Substitutions in a minibinder against a putative polysaccharide deacetylase

The target is a putative polysaccharide deacetylase: MISSFATGMYVGLGAAAAAGLAAGGFFYASLWPGSRIFGEALTAPARPGELALTFDDGPNATWTPRLLDALAHHDVRATFFLLGSRAEAEPDLVRRIAAGGHSIGNHSWSHPNLARTRAHRIREELARTKTALEQITGKPVRFFRPPFGARRPAVFRIARALGLEPVMLNAMTSDWRDPSTARIADNLAKKIDRLHKRGLAANIVLHDGGHDDPNANREPSVMAAEMLIQQYKSTHCFVTLDAWV

The starting binder is: MSRRERAAFRKYFRLLARLDRVEARGGSEAELDRASNLISEFLNELKKNPDDPVAKAFAALGV

Predicted starting complex, target first:
Amino acid sequence: MISSFATGMYVGLGAAAAAGLAAGGFFYASLWPGSRIFGEALTAPARPGELALTFDDGPNATWTPRLLDALAHHDVRATFFLLGSRAEAEPDLVRRIAAGGHSIGNHSWSHPNLARTRAHRIREELARTKTALEQITGKPVRFFRPPFGARRPAVFRIARALGLEPVMLNAMTSDWRDPSTARIADNLAKKIDRLHKRGLAANIVLHDGGHDDPNANREPSVMAAEMLIQQYKSTHCFVTLDAWV
Amino acid sequence: MSRRERAAFRKYFRLLARLDRVEARGGSEAELDRASNLISEFLNELKKNPDDPVAKAFAALGV
């Protein structure tokens, strides 16, 4: 009696422990921006030497104009993932982004963590933003990036049902909280150089807005973007995400 | 990655899966609210101790 029952318990406990440890590691790796466990998303193609500068949480009345000036000065196009609530407040600035030849993506309406958001609400956040951005610019909006990178399968499924291609990233730093322009640029340059050695393009994330503080200082992020342009413009090609679809 | 960190990521995915399952079966408003709140409670608890290695591991992923 005890040997058969005890053997089953022993095997079950060992299997559960091993599966728990492996599942933990698997789940950690699954949260990386390049993971496909939540569905396919655009990260970056095997195009070494291509860089996509992308900016989240705009438009911002203070920092987005300065960023646009810097991009225009260097003749560089970028991709902006805009919050619907901020775009509604700054429609002329959204039109200026589009007129500058930049790509515009959907970053939700209010920047919620969509992984903990119910499907009905996810749909409302994304659809409202898509409609607002398309009404302002007169152009289709076809990219979506999740706030916080936060995902579950419903997020990408709903985005695709709305005609939005999910976009992740492969080069980021904590630019929104780092006061040092030089450190932001250096950290991203290290990631860019590593990606290039791996034969990959770089999908670079910076922030020109603050989802929780419209007065957030984004000067370090704007200046770091300009430093990266100056560092790479002679050896790399800056593209919008439209080049990768 | 430590055992605590792996356990925390496994729990996070289990909570995400719970919300997805409740939605897929057309669960009640109370079931949907409970599943969503469990995710929020988990993440809010991490924010209380930002120096905890588990909280730092989640922050490094942008979650």

All structures and binding outcomes here are computed, and none is measured.

The first mutant, R6->W in binder helix 1, is predicted to be neutral. Arginine and tryptophan both lie against target G24, and the indole finds no additional partner. The starting design remains the baseline.

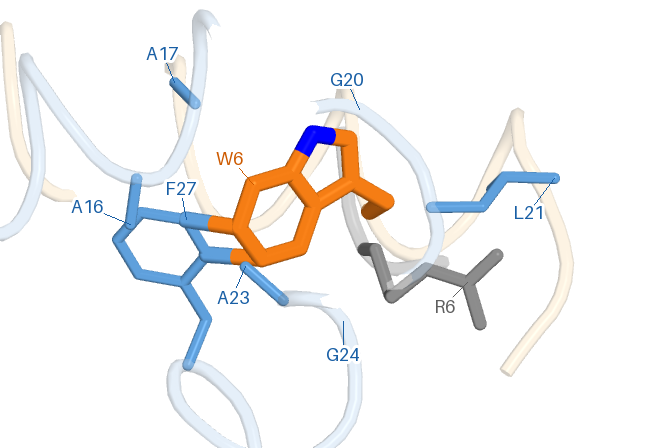
R6->W near target G20, G24 and F27, with the old side chain gray, the new one orange and target residues blue. Throughout, dashed lines are the polar contacts of just the one model drawn; the text counts only contacts that most of the models share.

In helix 2, L43->K is predicted to be deleterious and is dropped. The leucine only grazes target N113 and R116, yet the lysine mutant cannot be placed reliably. Repulsion from R116 is one possible cause.

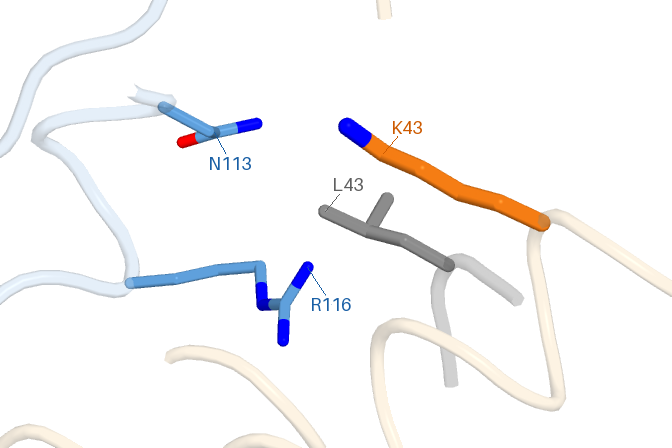
L43->K beside target N113 and R116.

D20->E, in helix 1, is predicted to be strongly beneficial. Aspartate already forms a salt bridge with target R152. Glutamate keeps it, rests against target R152 and P153, and hydrogen bonds to the backbone of A154. The extra methylene seems to provide useful reach, outweighing a lost contact between binder F13 and target I37. This mutant becomes the baseline.

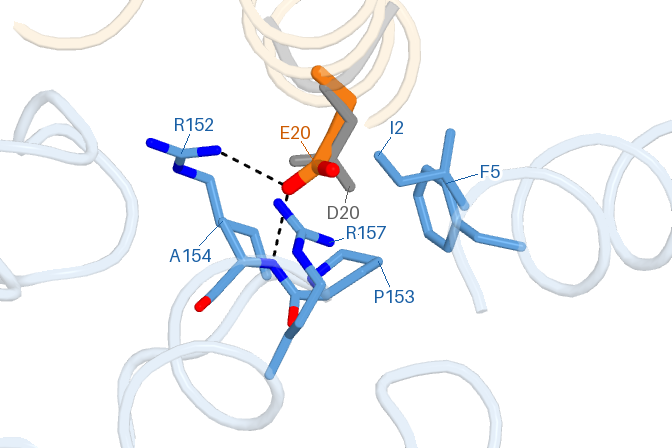
D20->E with target R152, P153 and A154.

Pairing L16->M in helix 1 with S40->W in helix 2 is predicted to be strongly deleterious. In the baseline, L16 sits against target F38 and A115, and S40 hydrogen bonds to target R116. The mutant has no dependable binding geometry, and either substitution could be responsible. Neither is kept.

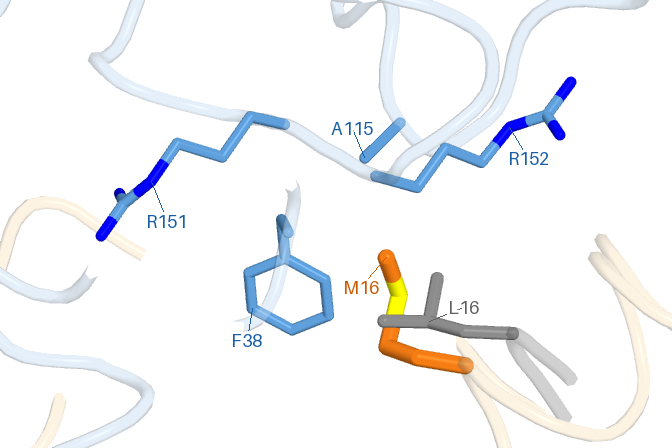
L16->M near target F38 and A115.

The prediction for L19->P is strongly deleterious. Leucine contacts target R152, whereas the proline mutant has no well-defined placement. Proline lacks a backbone amide hydrogen and probably distorts helix 1 right beside binder E20, so leucine stays.

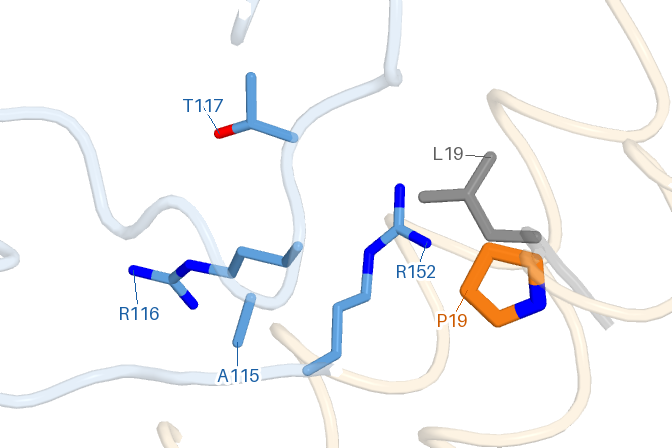
L19->P near target R116 and R152.

S40->Q and L43->T, together in helix 2, are predicted to be deleterious. Q40 preserves the serine's hydrogen bond to target R116 and adds packing against it, while T43 trades a glancing contact with target N113 for another hydrogen bond to R116. These apparent gains do not explain the result, and the pair is discarded.

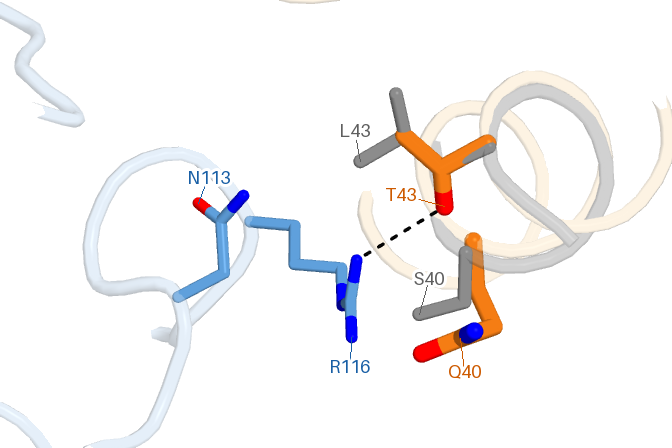
S40->Q and L43->T with target N113 and R116.

L16->Y is predicted to be strongly deleterious. The leucine's fit against target F38 and A115 gives way to an uncertain binding mode, suggesting that this space cannot take a bulky ring with a polar tip. The baseline keeps L16.

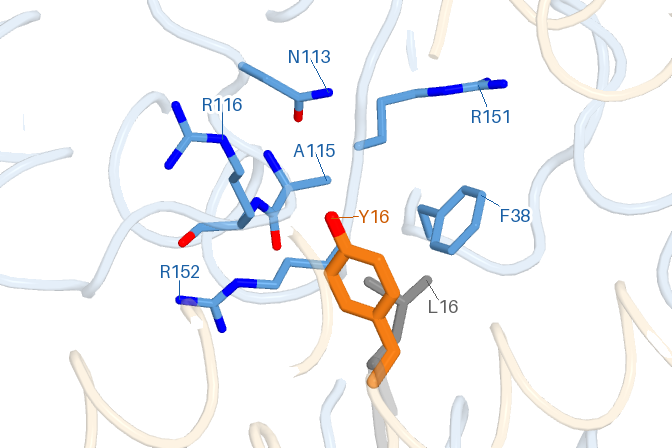
L16->Y laid onto the baseline pose, near target F38, A115 and R151.

For R10->Y, in helix 1, the predicted effect is deleterious. Tyrosine retains the arginine's contact with target F27 and adds target G20 and A23, while binder R3 and R6 pick up target L21. Binder F13, however, loses target F5. That loss may matter more than the gains, though the contacts cannot settle it. R10 stays.

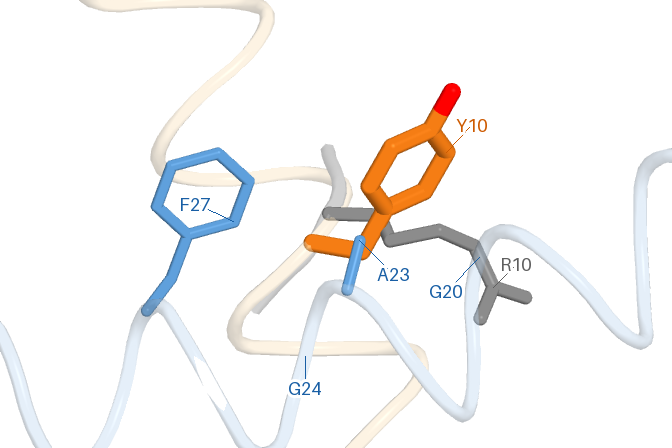
R10->Y against target G20, A23 and F27.

Combining L43->Q in helix 2 with A57->R in helix 3 is predicted to be beneficial. Where leucine skims target N113, glutamine hydrogen bonds to target R116, as suits an uncharged amide facing a guanidinium. Position 57 goes from no consistent contact to brushing target Y28. The hydrogen bond is a tempting explanation, but the deleterious mutant carrying T43 makes one too, and neither substitution is tested alone. Both enter the baseline.

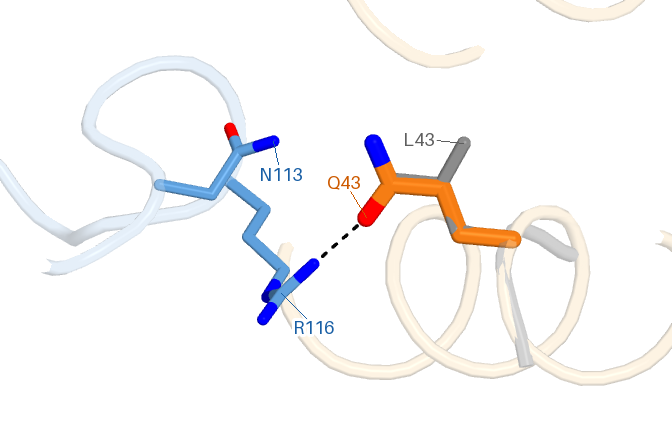
L43->Q beside target N113 and R116.

E20->L with S36->D is predicted to be strongly deleterious, and no reliable complex emerges. Leucine cannot reproduce the glutamate's salt bridge to target R152 or its hydrogen bond to target A154. In helix 2, S36 hydrogen bonds to the backbone of target R116, and aspartate could not replace it as a donor. Either loss might suffice, and both original residues are retained.

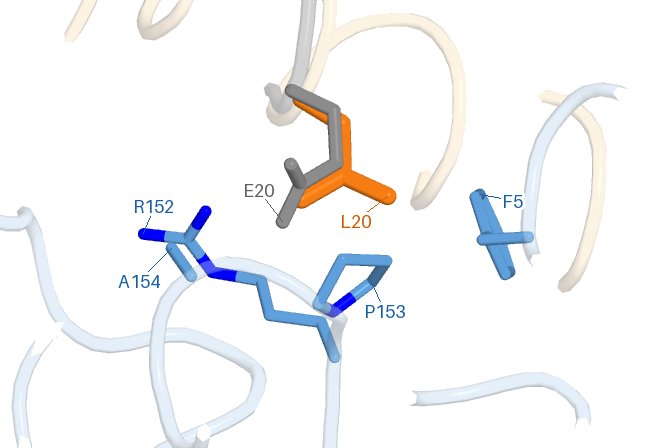
E20->L laid onto the baseline pose, with target R152, P153 and A154.

In helix 3, L61->V is predicted to be neutral. Valine covers target Y28 and L31 as leucine does and also meets W32, while binder R57 settles against Y28. A smaller hydrophobic side chain appears adequate here, but the baseline is unchanged.

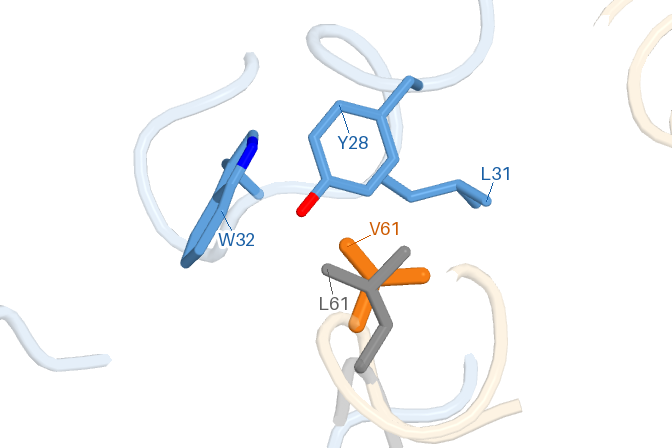
L61->V against target Y28, L31 and W32.

The double mutant F13->Q and L61->K is predicted to be strongly deleterious. From helix 1, F13 nestles among target F5, F27, S30, L31 and F38, while L61 covers target Y28 and L31. With both made polar, the binder has no convincing placement, probably because this largely hydrophobic surface loses its partners. Their individual effects are unknown, and neither is adopted.

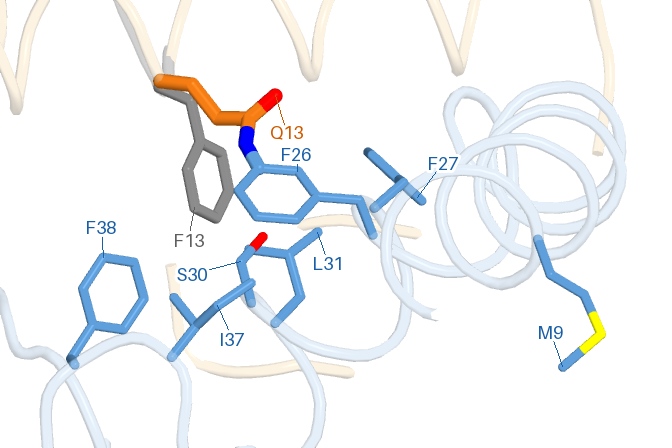
F13->Q among target F27, S30, L31 and F38.

L32->R, in helix 2, is predicted to be beneficial and joins the baseline. Both side chains lie along target R118, and arginine also brings a positive charge close to it, so the contacts do not explain the gain. Binder E29 and D33, which form salt bridges with R118, may offset the repulsion.

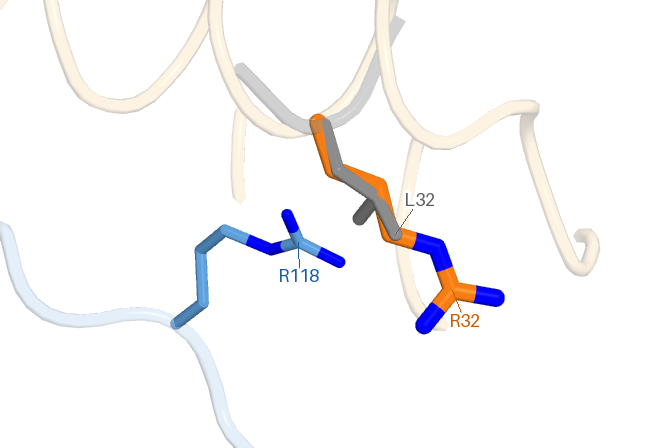
L32->R alongside target R118.

A neutral effect is predicted for L61->Y. Tyrosine keeps target L31, gives up Y28 and W32, and gains a backbone hydrogen bond with target N113. The exchange seems roughly even, and leucine is retained.

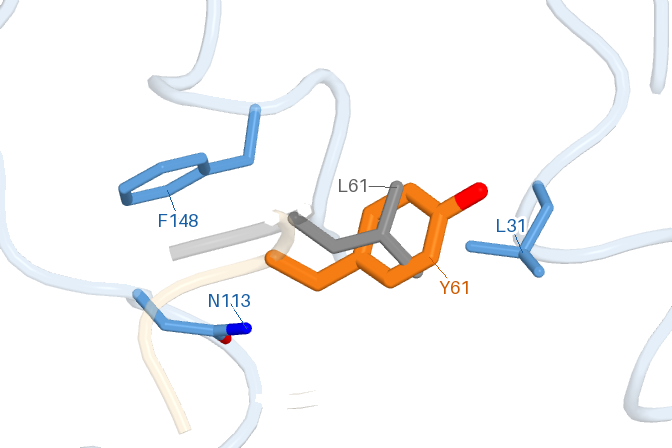
L61->Y near target L31, N113 and F148, with the old binder laid onto the new pose.

E20->Y is predicted to be strongly deleterious and is not kept. Glutamate ties target R152 to the binder while reaching the A154 backbone, whereas the tyrosine mutant's position is uncertain. This single substitution supports the inference that the site wants a carboxylate, which a bulky, uncharged phenol cannot mimic.

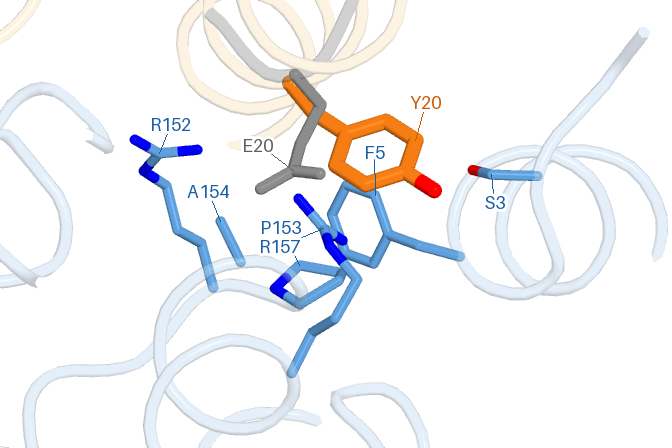
E20->Y laid onto the baseline pose, near target R152, P153 and A154.

E23->D, in helix 1, is predicted to be strongly deleterious. Both acids contact target A119, hydrogen bond to its backbone and form a salt bridge with target R152, and binder Q43 even gains packing against target R116. Nothing in these contacts accounts for the penalty, although the shorter side chain might make them with poorer geometry. E23 stays.

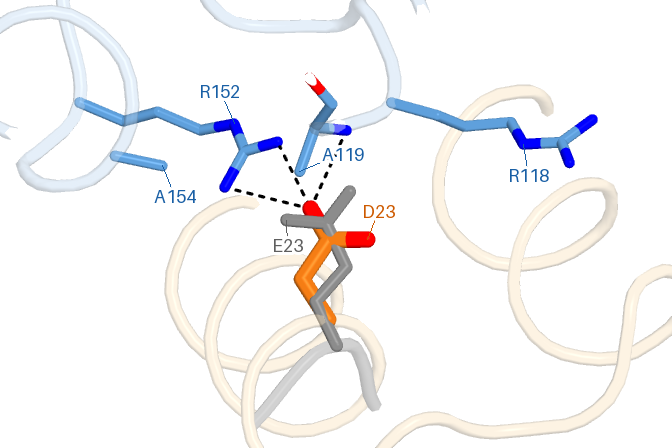
E23->D with target A119 and R152.

F9->I, also in helix 1, is predicted to be deleterious. Phenylalanine spans target F27, Y28 and L31, while isoleucine misses L31. Binder R57 gains contact with Y28, but this apparently does not make up for the ring's broader coverage, and F9 is retained.

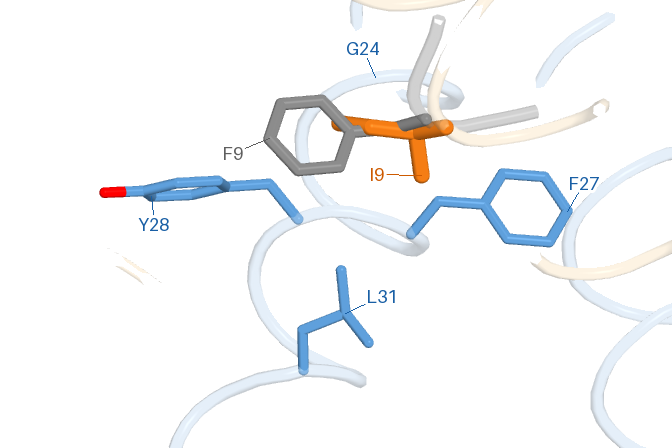
F9->I against target F27, Y28 and L31.

The best design carries D20->E, L32->R, L43->Q and A57->R, which together are predicted to be strongly beneficial relative to the start, with a confidently modelled interface.

Its sequence is: MSRRERAAFRKYFRLLARLERVEARGGSEAERDRASNLISEFQNELKKNPDDPVAKRFAALGV

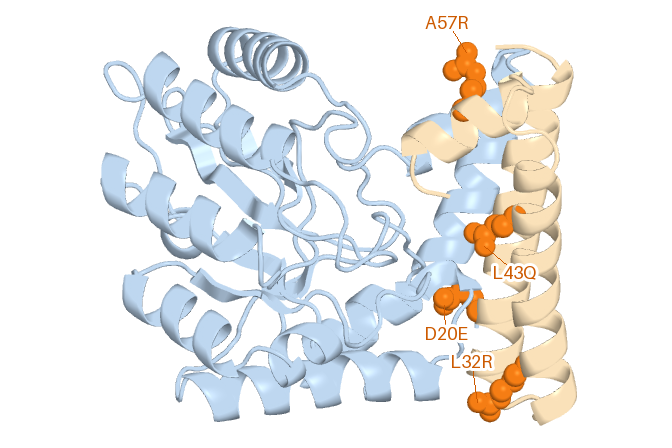
The final complex, with the target pale blue, the binder pale orange and side chains that differ from the start as orange spheres.

The predictions favor a binder that serves two kinds of surface. The hydrophobic one, around target F27, Y28, L31 and F38, is best matched here by phenylalanines at binder positions 9 and 13 and leucine at 16, although F13 is never changed alone. Position 61 is more tolerant, accepting leucine, valine or tyrosine.

On the basic surface, the predictions favor glutamate at binder positions 20 and 23, each pairing with target R152 and hydrogen bonding to nearby target backbone. Binder E29 and D33 complement target R118, though neither is varied, and arginine is preferred to leucine at 32. Uncharged polar side chains at 36 and 43 engage target R116, with Q43 supported only in combination with R57.

The predictions argue against shortening either key glutamate, removing the charge at 20, or placing proline at 19, tyrosine at 10 or 16, isoleucine at 9 or lysine at 43. They also disfavor making 13 and 61 polar together. Extra contacts alone are a poor guide, since several mutants gain them without improving predicted binding.